# Side-chain edits in a minibinder against UPF0102 protein Ga0061068_101247

The target is UPF0102 protein Ga0061068_101247, from Pseudomonadota.

Target sequence: MTRKPDFAPNPAPATSARAVGTAYEALAAAWIERQGVRLLARNAASRRGEIDLIGLHHGTLVFFEVRHRRRSDYGGAAESVTAAKQRRILAAARYWLNGPAGRHHMDRPCRFDVLAFDGEAQIPEWIQGAFDLGAAW

Starting binder sequence: SDEELLRLSREVEYLAFKKLFKDSPNPVPFVVELRRKDGKLEFNLFAVPPSSDSEAVERARKVVEEILKEVQ

Predicted starting complex, target first:
């Protein structure tokens, strides 16, 4: 039956998983800045992969993965980052550091964090140091 | 171009959330869709997931309108 007035949004807009994901990345970017992070890059894409956010937190260079889970009851968004995904993020981070944007930050301590939105949460859980960098770093 | 509009949509979303966070700890998440019609920018805004808080959605819409006036 009729759900909304006809002056409402476009019919079935292409609010794809990608569009929803970019909206949560934008929300995360704005939120993390209010927590004192200076953003250096958003959506840093390359052949080696993509980093959702890159910023400085108290002098530490932080690479952020933004996660959103529609069902908040199982595992949490942070627990869904697989070893394969972690390896891709590490490779993309090294690639970014060797590029023109990252070379000024080569000597900084680095950290990998997760910003996890569970369900309809509008504020993420900030999990600092979610990945171990390992000896290969 | 379509790539330029997509990039602008992402920037408008980010700028809108920054403004909204100044007035609220919990802005409604949304997507902005931009298009040109007869040389003018138009937008649609969709809460994700859909929201029953119509006042929060309208606040977000007004912020996006303000941002678009500034970038044009």

All structures and binding outcomes described here are computed predictions, and none has been measured.

## The first helix and nearby loops

Step 1 introduces F21Y into the starting design, and the edit sharply impairs predicted binding. Phe21, in the binder's first helix, lies against target Leu27, Ala30, Trp31 and Arg34. Tyrosine keeps these partners and adds a backbone hydrogen bond to Arg34, while binder Tyr14 loses contact with target Ala30. The added hydroxyl may be poorly accommodated in this largely nonpolar patch. The starting design remains the current lead.

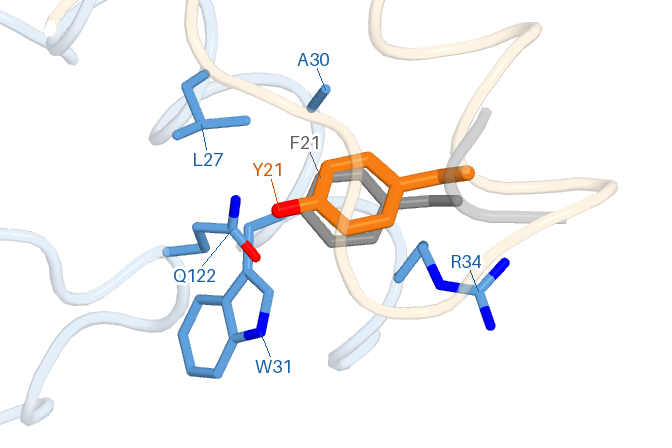
F21Y beside target Leu27, Ala30, Trp31 and Arg34, with the old side chain in gray, the new one in orange and target residues in blue. Here and below, any dashes link polar atoms that lie close in one sampled model; only those that persist from model to model count as bonds in the text.

In step 2, P50W leaves the binder's modelled hold on the target looser. Neither proline nor tryptophan at this loop position makes a stable contact with the target, but nearby binder Val48 loses its backbone hydrogen bond to target Tyr24. Proline restricts backbone motion, so it may help set the loop's shape for that bond. The edit is dropped.

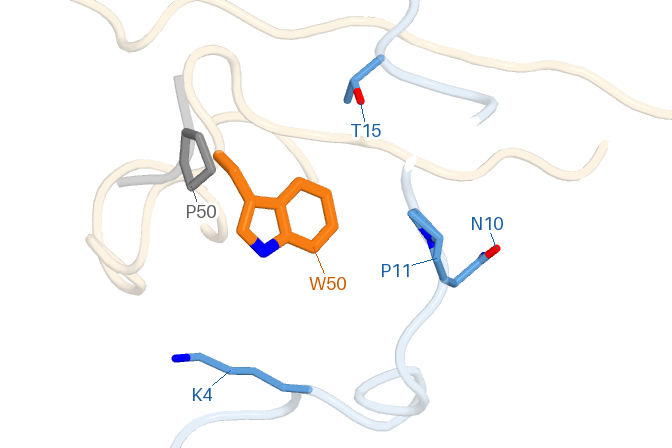
P50W with target Lys4, Asn10, Pro11 and Thr15.

Step 3 tests E13D, which probably weakens binding by a large margin. Binder Glu13, in the first helix, only grazes target Thr22, Ala23 and Ala26, and the shorter aspartate no longer reaches Ala23. So small a contact change hardly explains the result, although aspartate's lower helix propensity could contribute. Glu13 stays.

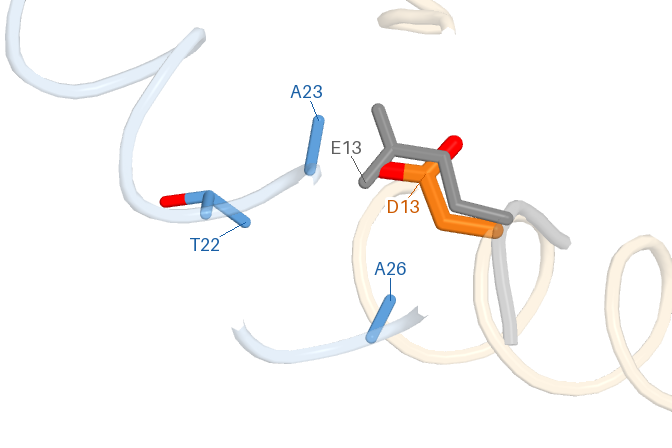
E13D with target Thr22, Ala23 and Ala26.

Step 4 combines R10Q and P27Y, and the predicted consequence for complex formation is a loss. Glutamine at binder position 10 rests on target Thr22, as arginine does. Loop residue Pro27 only brushes target Leu27 and Gln122, whereas tyrosine packs against both and forms hydrogen bonds with Gln122. Binder Glu13 also settles onto target Ala23.

Against these gains, binder Asn26 comes away from target Gln122 and Ile123, and the backbone bond from binder Val48 to target Tyr24 disappears. The new contacts may come at the expense of the existing loop arrangement, but the effects of the two edits cannot be separated. Neither is kept.

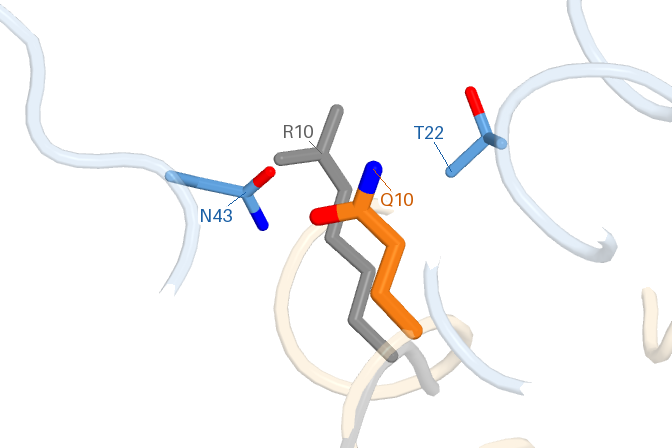
R10Q with target Thr22 and Asn43.

## The helix face and the first strand

Swapped into the current lead in step 5, R10K boosts predicted binding. Lysine retains both the positive charge and the packing against target Thr22, and binder Glu13, one helical turn away, now packs against target Ala23. The slimmer side chain may let this part of the helix sit more snugly. The same Glu13 contact appears in step 4, however, so it does not ensure a gain. The R10K design becomes the current lead.

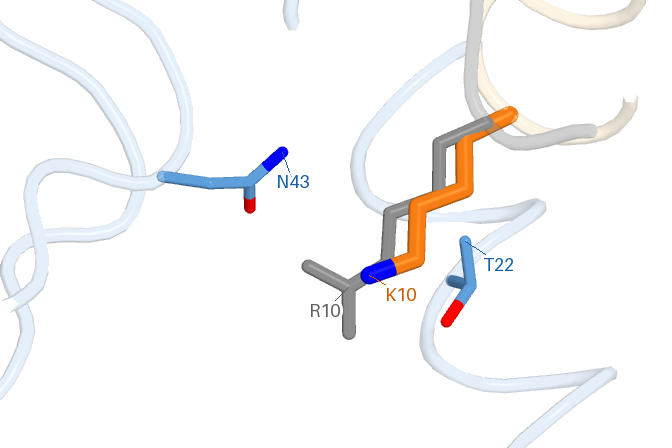
R10K with target Thr22 and Asn43.

In step 6, F30Y makes the modelled grip much looser. This residue, in the binder's first strand, makes only glancing contact with target Ala23 in either form. The losses occur elsewhere: binder Glu13 leaves target Ala23, and binder Val48 loses its backbone bond to target Tyr24. One possible reading is that the hydroxyl disturbs packing within the binder and displaces both helix and loop. Phe30 is retained.

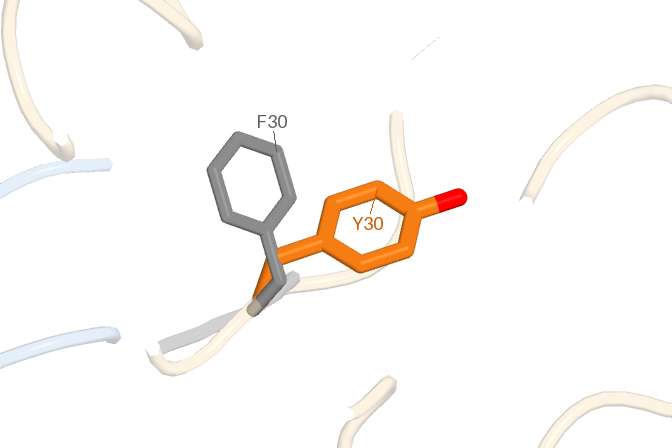
F30Y on the binder, with no target residue near enough to be drawn.

Step 7 makes the edit Y14W, which is expected to impair binding severely. In the current lead, Tyr14 of the first helix lies across target Ala29, Ala30, Glu33 and Arg42 and donates a hydrogen bond to Glu33. Tryptophan preserves all of this and also reaches target Leu39, but the binder shifts on the target. Binder Lys10 and Glu13 lose their contacts with target Thr22 and Ala23, respectively. The larger ring apparently fits only by moving the helix, and it is not adopted.

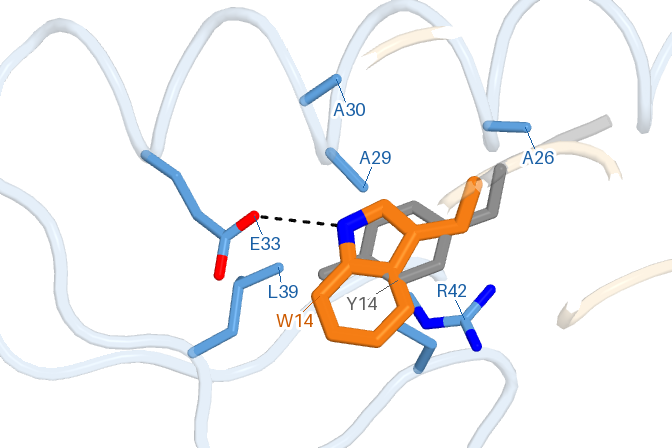
Y14W among target Ala26, Ala29, Ala30, Glu33, Leu39 and Arg42.

## The salt bridge and the loop contacts

Step 8 pairs E11Q with P29R, and the result for complex formation is a large predicted loss. In the current lead, helix residue Glu11 forms a salt bridge with target Arg42, and loop residue Pro29 nestles against target Tyr24, Leu27 and Gln122. The variant cannot be placed reliably on the target, so its contacts are unknown. Glutamine removes the charge needed for the salt bridge, while arginine puts a long, charged chain where a compact ring sat. Either could be responsible, and both are discarded.

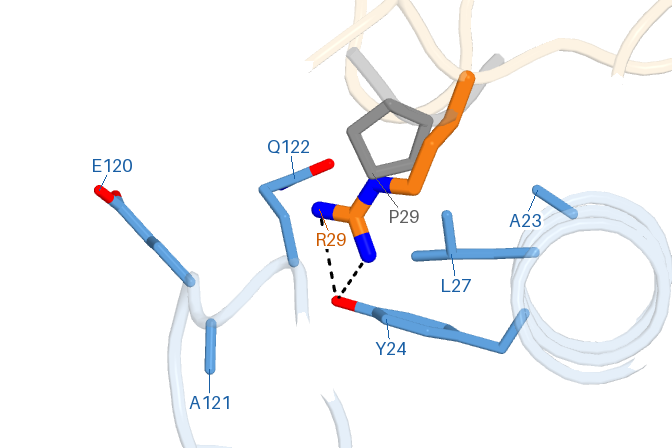
P29R with target Ala23, Tyr24, Leu27, Glu120, Ala121 and Gln122.

Introduced into the current lead in step 9, V48A greatly reduces predicted binding. Val48, in a binder loop, packs against target Val20 and makes the backbone hydrogen bond to target Tyr24. Alanine loses both interactions and merely skims Tyr24. Binder Val31 gains contact with target Ala23, but binder Glu13 and Tyr14 lose target Ala23 and Ala30, respectively. A methyl group seems too small to anchor the loop on this hydrophobic surface, and the edit is set aside.

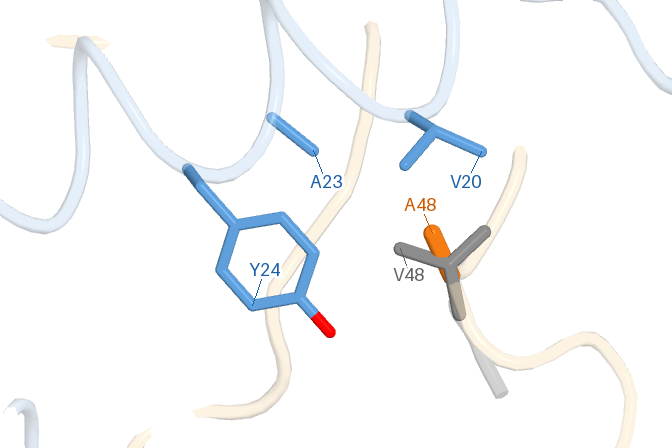
V48A with target Val20, Ala23 and Tyr24.

## The far end of the helix and the binder's periphery

In step 10, K18N leaves the computed hold on the target far weaker. Binder Lys18 rests on target Ala30 in the current lead, and in the starting design it also forms a salt bridge with target Glu33. With asparagine, no dependable binding arrangement emerges. Lysine's long aliphatic stem and positive tip plausibly suit an alanine next to an acidic residue, and asparagine offers neither. Lys18 stays.

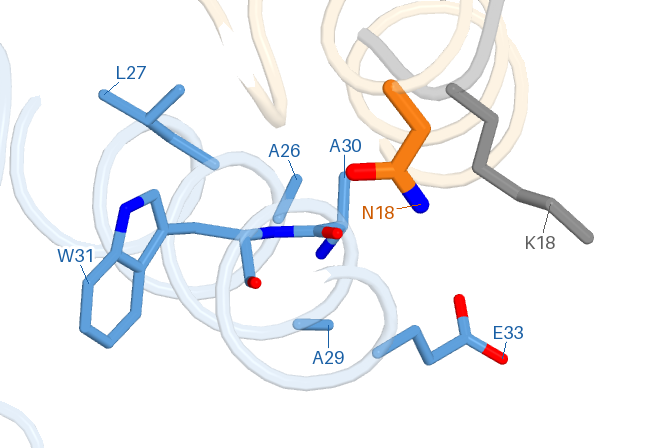
K18N, with the variant superimposed on the earlier design's pose, near target Leu27, Ala30, Trp31 and Glu33.

Step 11 applies F17H together with K18N, a pair that probably impairs binding heavily. Histidine contacts target Ala26 and Leu27, as binder Phe17 does. Asn18 now has a defined position, touching target Ala30 and hydrogen bonding to target Glu33. Elsewhere, binder Glu13, Tyr14 and Pro29 lose contact with target Ala23, Ala30 and Gln122, respectively.

Histidine is more polar than phenylalanine and may suit its nonpolar partners less well. Because K18N alone already causes a large predicted loss, however, the contribution of F17H is unresolved. Neither edit is carried forward.

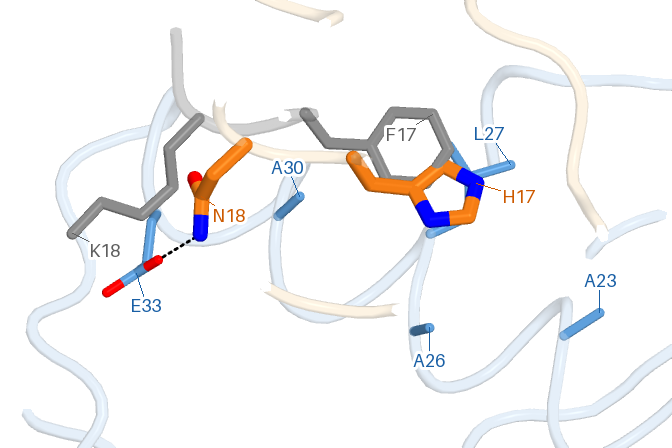
F17H and K18N with target Ala23, Ala26, Leu27, Ala30 and Glu33.

Step 12 revisits F21Y, now alongside Lys10, and its modelled effect on complex formation is again a large loss. Both rings pack against target Leu27, Ala30, Trp31 and Arg34. This time phenylalanine has the backbone hydrogen bond to Arg34 and tyrosine lacks it, and binder Glu13 also loses target Ala23. Since tyrosine fares badly with that bond in step 1 and without it here, the hydroxyl is the likelier cause. Phe21 remains.

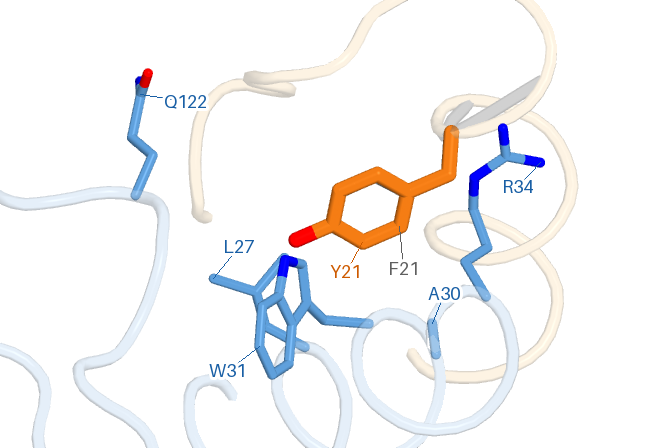
F21Y, with the old binder superimposed on the new pose, beside target Leu27, Ala30, Trp31 and Arg34.

In step 13, R35K does not appreciably alter predicted binding. Position 35 lies in the binder's first strand, and neither residue has a persistent contact with the target. A neutral result is consistent with exchanging one positive side chain for another outside the main interface. The current lead keeps Arg35.

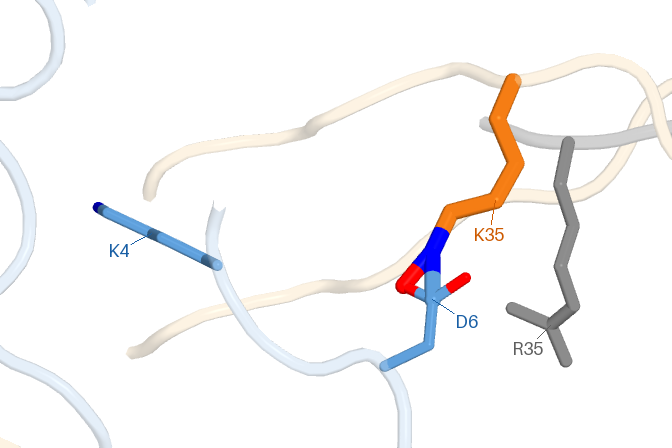
R35K with target Lys4 and Asp6.

Step 14 tests K18F, which leaves the binder's expected hold much looser. The contact between binder Lys18 and target Ala30 cannot be compared with a new one, because the variant has no trustworthy placement. Phenylalanine supplies nonpolar surface, but it is rigid, bulky and uncharged. Together with the asparagine variants, this suggests that the site favors a flexible, positive side chain near target Glu33. The edit is not kept.

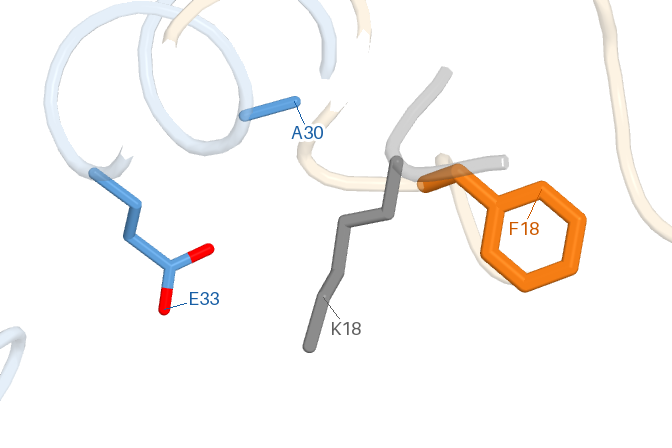
K18F, with the variant superimposed on the earlier design's pose, near target Ala30 and Glu33.

## The loops and the second strand

Step 15 combines N26A and V48I, which together probably improve binding. In the current lead, binder Asn26 packs against target Gln122 and hydrogen bonds to it, whereas alanine engages Gln122 through a backbone hydrogen bond. Isoleucine preserves valine's contact with target Val20 and its backbone bond to target Tyr24, and adds packing against Tyr24. Fuller hydrophobic coverage would fit the poor result with alanine at position 48, although the gain belongs to the pair. Both edits join R10K in the new current lead.

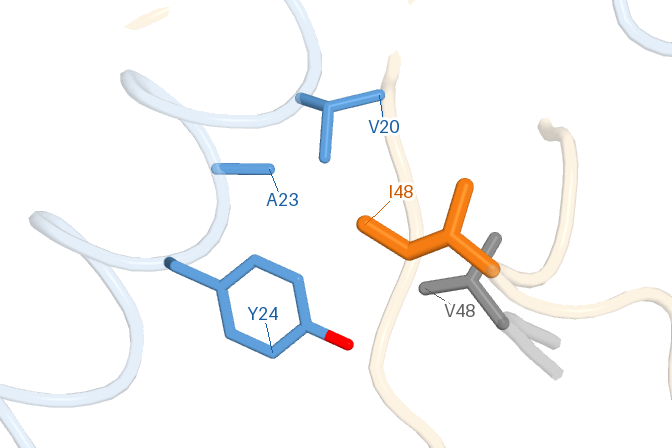
V48I with target Val20, Ala23 and Tyr24.

In step 16, A26L and I48V together produce a predicted loss in complex formation. Leucine at binder position 26 keeps the backbone bond to target Gln122 and adds packing against target Gln122 and Ile123. Valine keeps the backbone bond to target Tyr24 but gives up isoleucine's packing against Val20 and Tyr24. This suggests that packing at position 48 is worth more than extra bulk at position 26, though neither edit is isolated. The current lead retains Ala26 and Ile48.

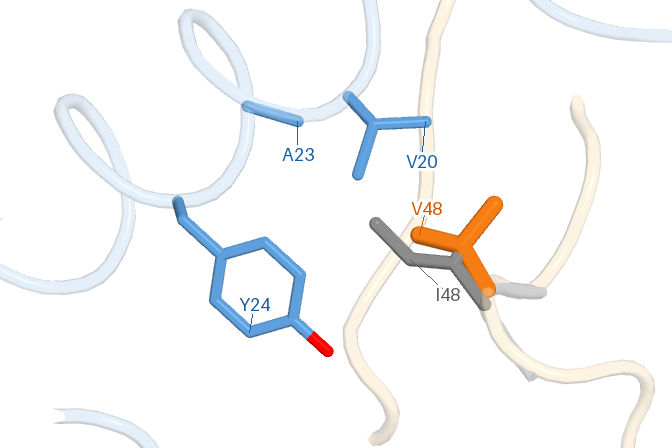
I48V with target Val20, Ala23 and Tyr24.

Swapped into the current lead in step 17, F46Y leaves predicted binding essentially unchanged. Phe46, in the binder's second strand, only brushes target Asn10, while tyrosine rests against target Pro13. This proline-rich stretch near the target's N terminus may be too flexible to reward the contact. The current lead keeps Phe46.

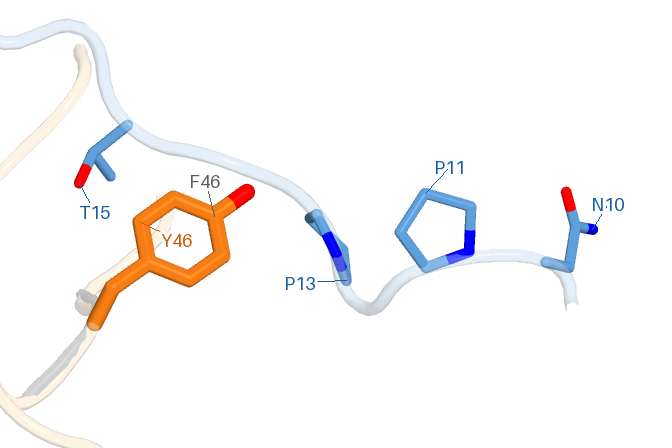
F46Y with target Asn10, Pro11, Pro13 and Thr15.

## What the target wants from a binder

The best design is the one from step 15, carrying R10K, N26A and V48I. It is predicted to bind far better than the starting design, and its interface is modelled with confidence.

Final binder sequence: SDEELLRLSKEVEYLAFKKLFKDSPAPVPFVVELRRKDGKLEFNLFAIPPSSDSEAVERARKVVEEILKEVQ

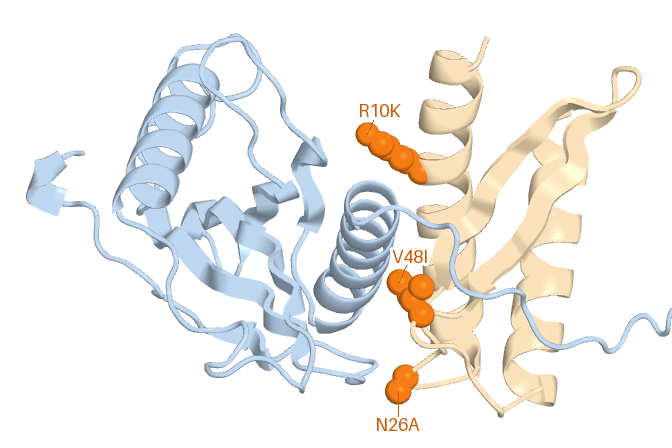
The whole final complex, with the target in pale blue, the binder in pale orange and the side chains that differ from the start as orange spheres.

The predictions favor a binder helix laid closely along the target's alanine-rich helix. On the binder, this means lysine at position 10 against target Thr22, glutamate at 13 against target Ala23, and tyrosine at 14 covering target Ala29 and Ala30 while bonding to Glu33. It also means a long, positive lysine at 18 over target Ala30, and phenylalanine at 21 against target Leu27, Ala30, Trp31 and Arg34. Binder Glu11 pairs with target Arg42, and binder Phe17 covers target Ala26 and Leu27, although neither is tested alone.

In the binder's loops, the predictions favor a branched hydrophobic residue at position 48, packed against target Val20 and Tyr24 with its backbone bond to Tyr24 intact. The best combination has isoleucine there and alanine at 26, whose backbone bonds to target Gln122. Binder Pro29 on target Tyr24, Leu27 and Gln122, binder Val31 on target Ala19, and binder Pro49 on target Glu120 complete the interface.

The predictions disfavor hydroxyls on binder Phe21 or Phe30, tryptophan at 14 or 50, shorter side chains at 13 or 48, and asparagine or phenylalanine at 18. Conservative edits at 35 and 46 are tolerated without benefit. Across these steps, a new local contact is no guarantee of better predicted binding, particularly when the helix or loops lose contacts elsewhere.